# Side-chain substitutions in a minibinder against the ribonuclease VapC

An arginine on a helix of the archaeal ribonuclease VapC offers a binder two kinds of chemistry: a charged tip for hydrogen bonding and a hydrocarbon stem for packing. Nearby lies a patch of leucine, isoleucine and valine side chains. This site was the target of an 84-residue helical minibinder.

Target sequence: MVCLETDFLVALIRKDQDAIAKLRKLVESGERLATTPINAAELFKGAYRSKNVDENLKKVRGILSRLDLLDFNLTASDIYGQITSELERRGEPIGEMDTLIASIALAHNERIVTRNVKHFSRVKGLEVESW

Starting binder sequence: SRRRRSDDEEEENELFLLWWLARTAIERALREPSEETIEELEEALAEAREALRETRDPERRRFLRGLITRLEIVLREVERRLRQ

All structures and changes in binding described here came from computation, not measurement.

The arginine, target R66, initially met the binder's W20, L21 and T24. Binder F16, L17 and W20 covered the hydrophobic patch, while R28 and E40 hydrogen-bonded to target S65. Each mutant carried two substitutions in the binder and was compared with the running best, at first the starting design.

## F16N and E36S

Binder F16 packed against target L23, R24 and V27, whereas E36 only grazed target S65. The mutant was predicted to bind far more weakly. No reliable complex emerged, probably because a small, polar asparagine could not replace a ring lying on nonpolar surface.

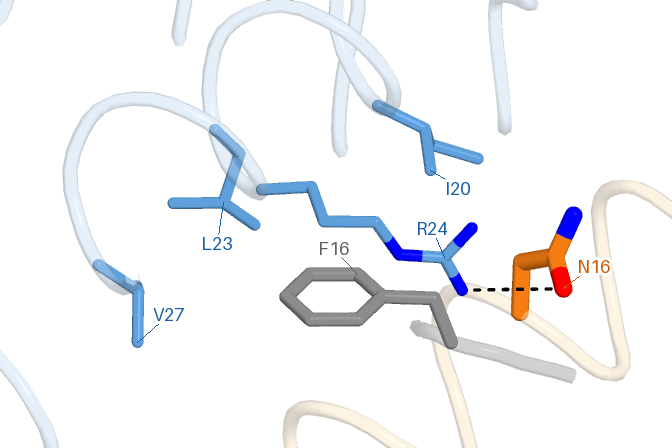
F16N beside target I20, L23, R24 and V27, with the old side chain gray, the new one orange and target residues blue. Dashes in these pictures mark polar contacts in a single prediction; the text follows the consensus of the predictions, so the two can differ.

## R23Q and T24S

Binder R23 brushed target V27, and T24 both hydrogen-bonded to and packed on target R66. Predicted affinity was lower. The serine still touched R66, but its hydrogen bond moved to target S65, and binder L21 lost its hold on R66. Threonine's methyl group may have helped fix the original arrangement.

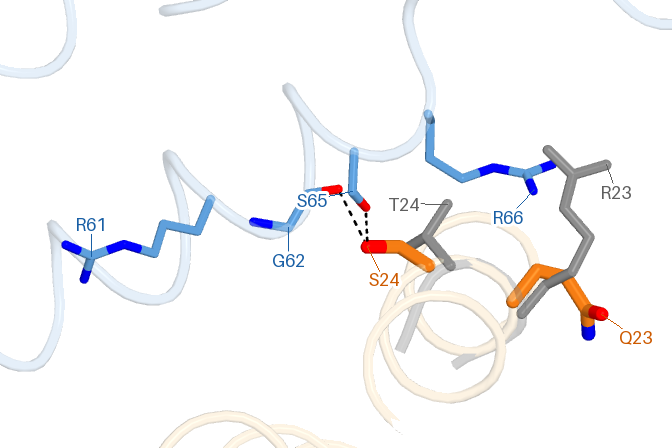
T24S and R23Q near target R61, G62, S65 and R66, with the old binder laid onto the new pose.

## L17D and E40K

Binder L17 rested on target I20, and E40, on the second helix, hydrogen-bonded to target S65. Together the substitutions were predicted to weaken binding greatly. The binder could not be placed with confidence. Burying aspartate against isoleucine was probably costly, and lysine may have been repelled by target R66.

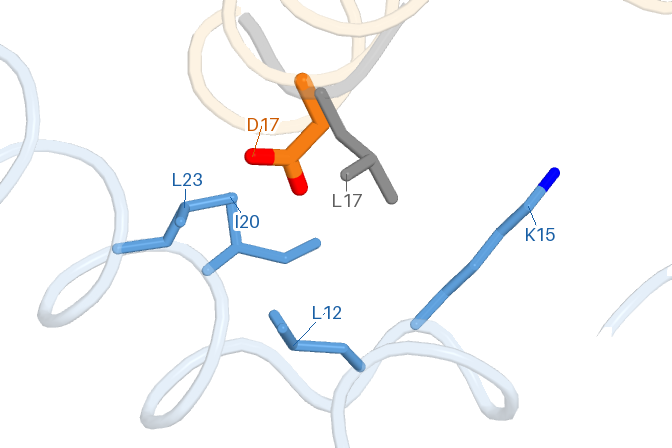
L17D near target L12, K15, I20 and L23, with the mutant laid onto the earlier design's pose.

## A25L and R28E

Binder A25 lay just within reach of target R66, while R28 packed on target S65 and hydrogen-bonded to its backbone. Predicted affinity fell sharply. Leucine did pack on R66, but glutamate made no lasting contact, and binder E40 lost its bond to S65. A carboxylate cannot donate a hydrogen bond as arginine does, which may explain part of the loss.

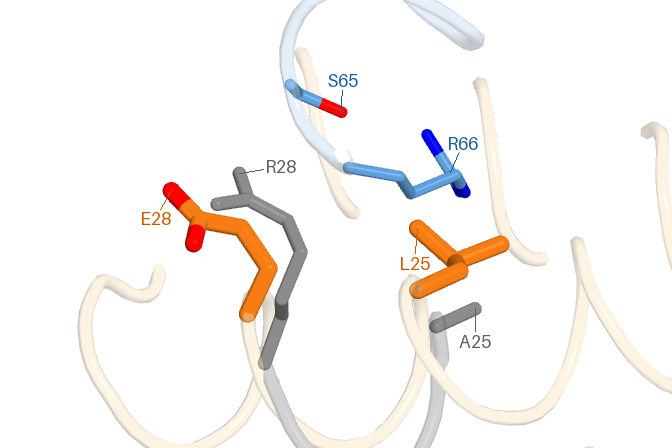
R28E and A25L beside target S65 and R66.

## A25K and R28H

The same binder residues, A25 beside target R66 and R28 on target S65, became lysine and histidine. This pair was predicted to weaken binding severely. Neither new side chain engaged the target steadily, and binder L21 shifted from R66 to target I63. Histidine may have been too short, or lysine too bulky.

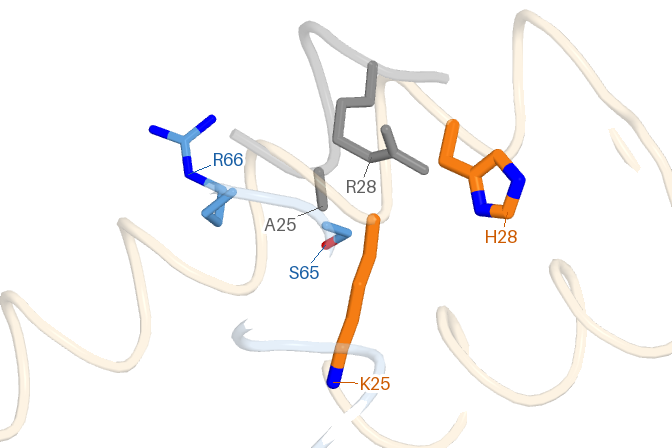
R28H and A25K beside target S65 and R66.

## F16Y and T24Y

Tyrosines replaced binder F16, which covered target L23, R24 and V27, and T24, a partner of target R66. Predicted affinity was much lower. Y16 kept only R24. Y24 packed on target S65 and R66 and bonded to the S65 backbone, but binder R28 and E40 lost that serine. The larger rings probably unseated the helix.

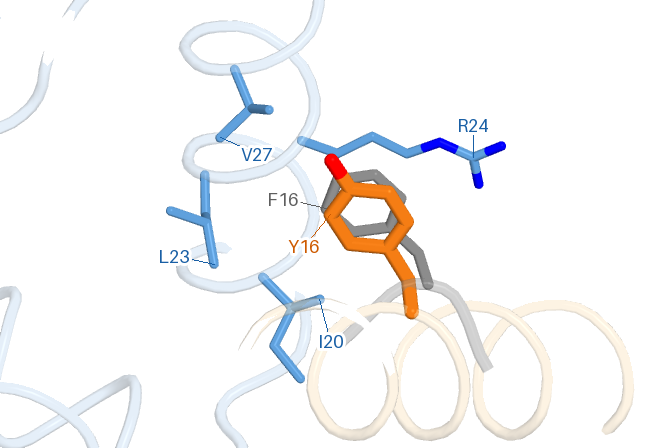
F16Y beside target I20, L23, R24 and V27.

## L17Q and L21I

Binder L17 packed on target I20, while L21 packed on target R66 and shared a backbone hydrogen bond with it. A large loss of binding was predicted. No dependable pose was found. Glutamine plausibly supplied too little nonpolar surface, and isoleucine's branch near the backbone may have crowded R66.

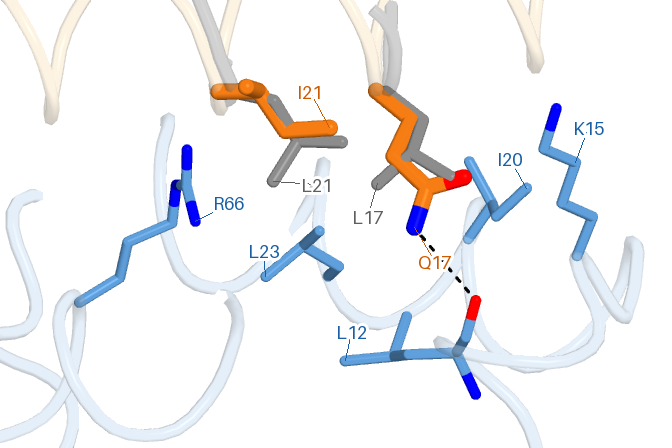
L17Q and L21I among target L12, K15, I20, L23 and R66.

## A25I and E40D

Binder A25 skimmed target R66, and E40 hydrogen-bonded to target S65. The mutant had far lower predicted affinity. Neither replacement held a steady contact, and binder L21 came away from R66, which now lay near the like-charged binder R23. Aspartate was probably too short to reach, and isoleucine may have disturbed the local fit.

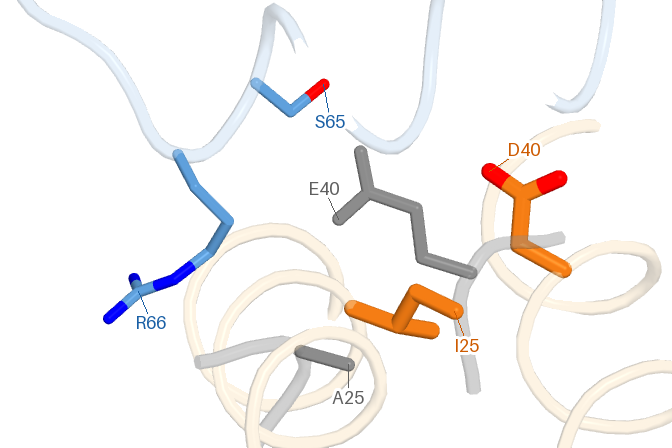
E40D and A25I beside target S65 and R66.

## E10D and F16L

Binder E10 leaned on target Q17, and F16 spanned target L23, R24 and V27. These conservative substitutions were predicted to weaken binding drastically. The complex had no convincing pose. Hydrophobicity alone may not have sufficed at position 16, since leucine lacks a ring's broad face, although E10D could have contributed.

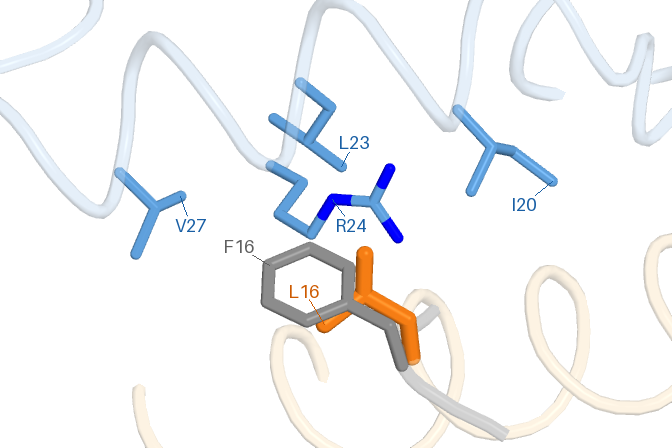
F16L beside target I20, L23, R24 and V27.

## F16E and W20F

Binder F16 and W20 shared target L23 and V27, with the tryptophan also reaching target L33 and R66. Predicted binding was far weaker. No trustworthy placement remained. Adding a charge to the hydrophobic patch while shrinking the adjacent ring probably undermined the center of the interface.

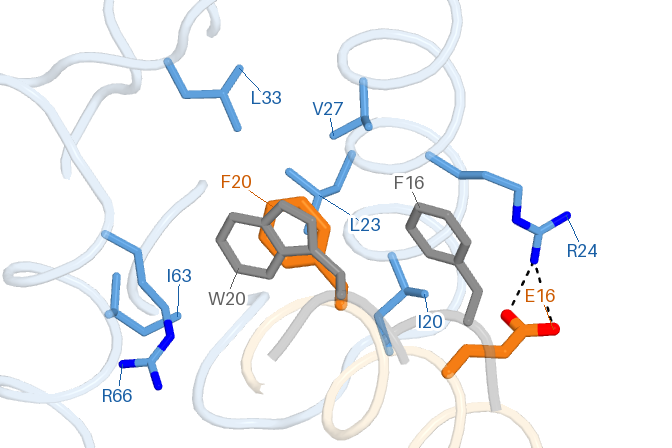
W20F and F16E among target I20, L23, R24, V27, L33, I63 and R66.

## E10V and L17G

Binder E10 packed on target Q17, and L17 on target I20. Predicted affinity dropped steeply. Valine preserved the Q17 contact, but glycine hardly met I20. Removing the side chain probably left a gap, and glycine also tends to destabilize helices.

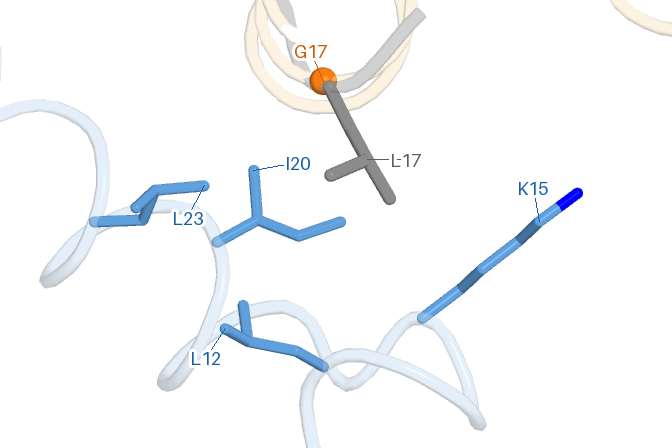
L17G near target L12, K15, I20 and L23.

## L21E and R28Q

Binder L21 lay against target R66, and R28 against target S65. The substitutions were predicted to weaken binding. Glutamate retained the packing and backbone bond with R66, and glutamine still bonded to the S65 backbone, though without packing there. Binder E40 traded S65 for a salt bridge with R66. Looser packing around the serine may have outweighed the new ion pair.

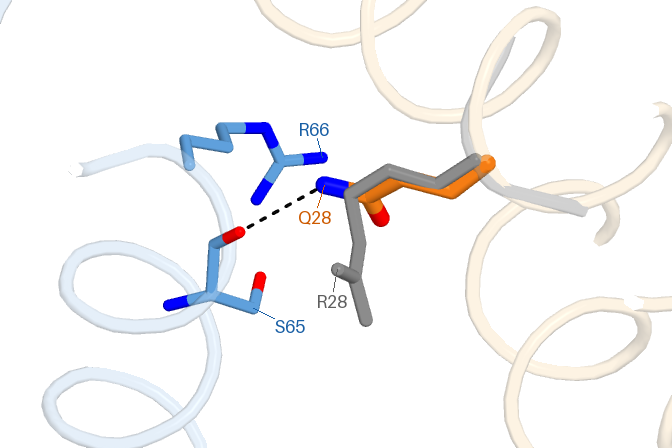
R28Q beside target S65 and R66.

## E14N and E40L

Binder E14 scarcely reached target Q17, while E40 hydrogen-bonded to target S65. Predicted affinity was higher, and the mutant became the running best, carrying both substitutions forward. Asparagine hydrogen-bonded to Q17, and leucine packed on S65, where binder R28 gave up packing but kept its backbone bond. Pairing two amides and sparing a carboxylate the loss of its surrounding water could each have helped.

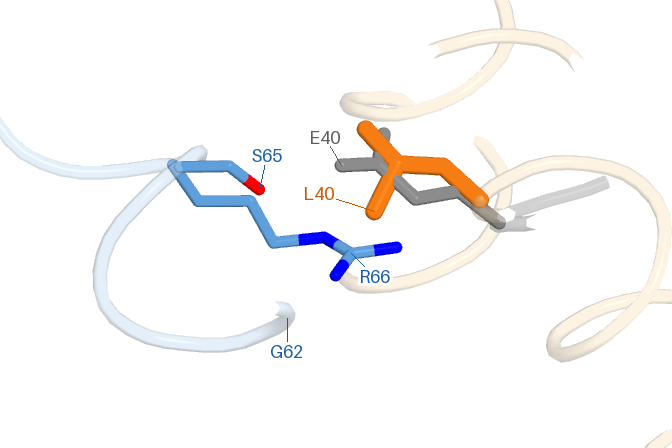
E40L beside target G62, S65 and R66.

## E9D and F16V

In the new running best, binder E9 grazed target Q17, and F16 still covered target L23, R24 and V27. The pair was predicted to weaken binding greatly. Aspartate remained marginal, while valine touched only R24. Lost coverage of L23 and V27 was the likely cause.

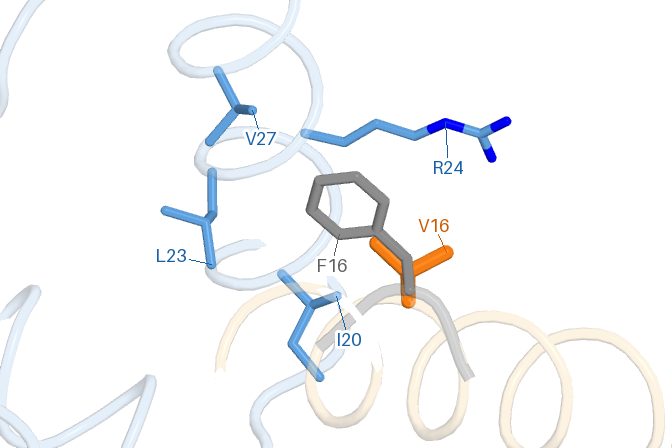
F16V beside target I20, L23, R24 and V27.

## L21Q and R23G

Binder L21 packed on target R66, and R23 lightly touched target V27. The mutant had lower predicted affinity. Glutamine preserved the packing and backbone bond with R66, but glycine made no stable contact, and binder W19 slipped off V27. Glycine may have loosened the helix, or a polar side chain may have suited position 21 less well.

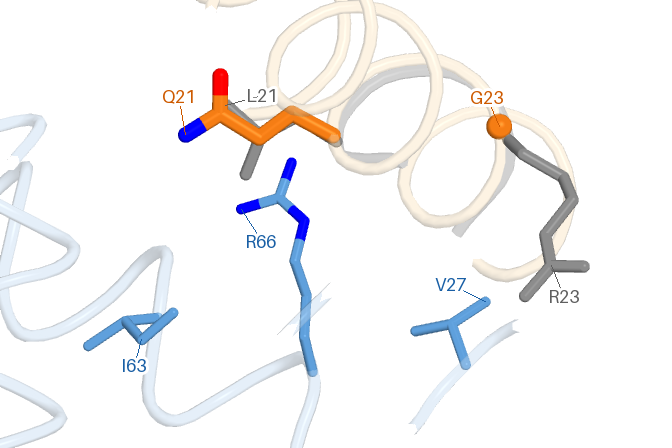
L21Q and R23G near target V27, I63 and R66.

## A25I and E32D

Binder A25 sat at the fringe of target R66, and E32, in a loop, had no regular target partner. Predicted affinity was much lower. Neither new residue engaged the target. Binder R28 regained packing on target S65 but lost its backbone bond, and W19 left target V27. Every enlargement of A25 had accompanied a large predicted loss, suggesting limited room, although the contacts revealed no clash.

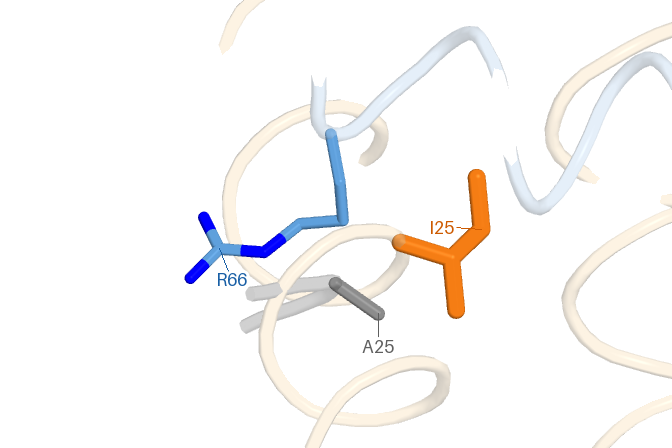
A25I beside target R66.

## N13L and L17Y

Binder N13 hydrogen-bonded to target Q17 and, like L17, packed on target I20. The substitutions were predicted to strengthen binding, and the mutant became the running best. Leucine spread over target Q17, I20, A21 and R24. Tyrosine packed on target L12, K15, I20 and L23 and hydrogen-bonded to the L12 backbone, while binder L40 also reached target G62. Broader nonpolar coverage, with a partner for the tyrosine hydroxyl, probably explained the gain, though neither substitution was tested alone.

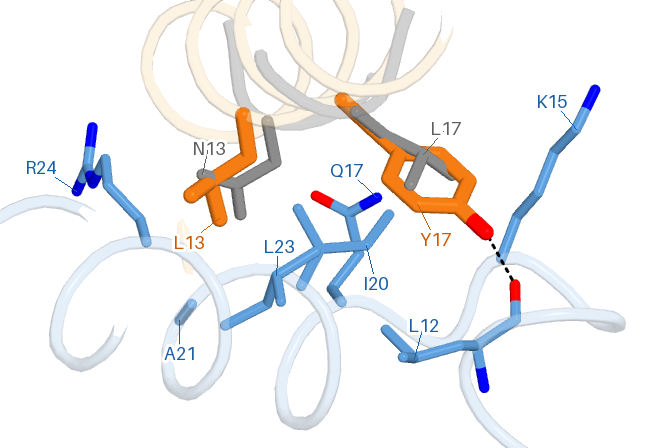
L17Y and N13L among target L12, K15, Q17, I20, A21, L23 and R24.

## The resulting design

The best design overall combined N13L, E14N, L17Y and E40L. Its interface was modelled with confidence, and its predicted affinity was far higher than that of the starting binder.

Final binder sequence: SRRRRSDDEEEELNLFYLWWLARTAIERALREPSEETIELLEEALAEAREALRETRDPERRRFLRGLITRLEIVLREVERRLRQ

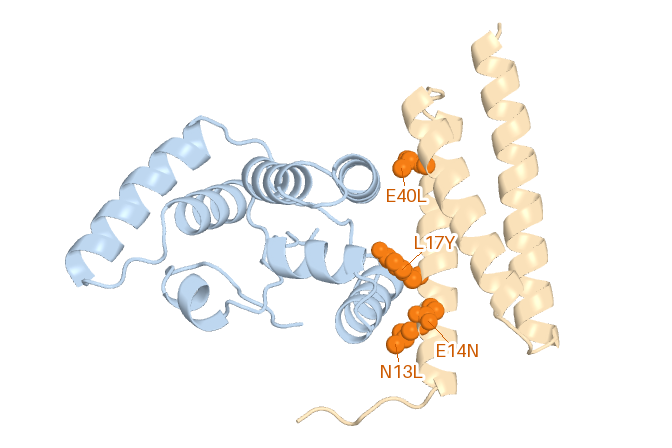
The final complex, with the target pale blue, the binder pale orange and side chains that differ from the start as orange spheres.

## What VapC asked of a binder

The predictions favored an aromatic center on the binder's first helix: F16 over target L23, R24 and V27, W20 reaching from that patch to target L33, I63 and R66, and Y17 extending toward the target L12 backbone. Alongside these, they favored leucine at binder position 13 and asparagine at 14, facing target Q17.

Around target S65 and R66, the preferred binder residues were leucine at 21, threonine at 24, alanine at 25, a hydrogen-bond-donating arginine at 28 and leucine at 40. At the rim, modelled salt bridges joined binder R2 and R5 to target D18, and binder E47 to target K15, although their value went untested.

Because substitutions came in pairs, these preferences remained inferences. The predictions argued most consistently against replacing binder F16, even with leucine or tyrosine, enlarging A25, or putting glycine, aspartate or glutamine at position 17.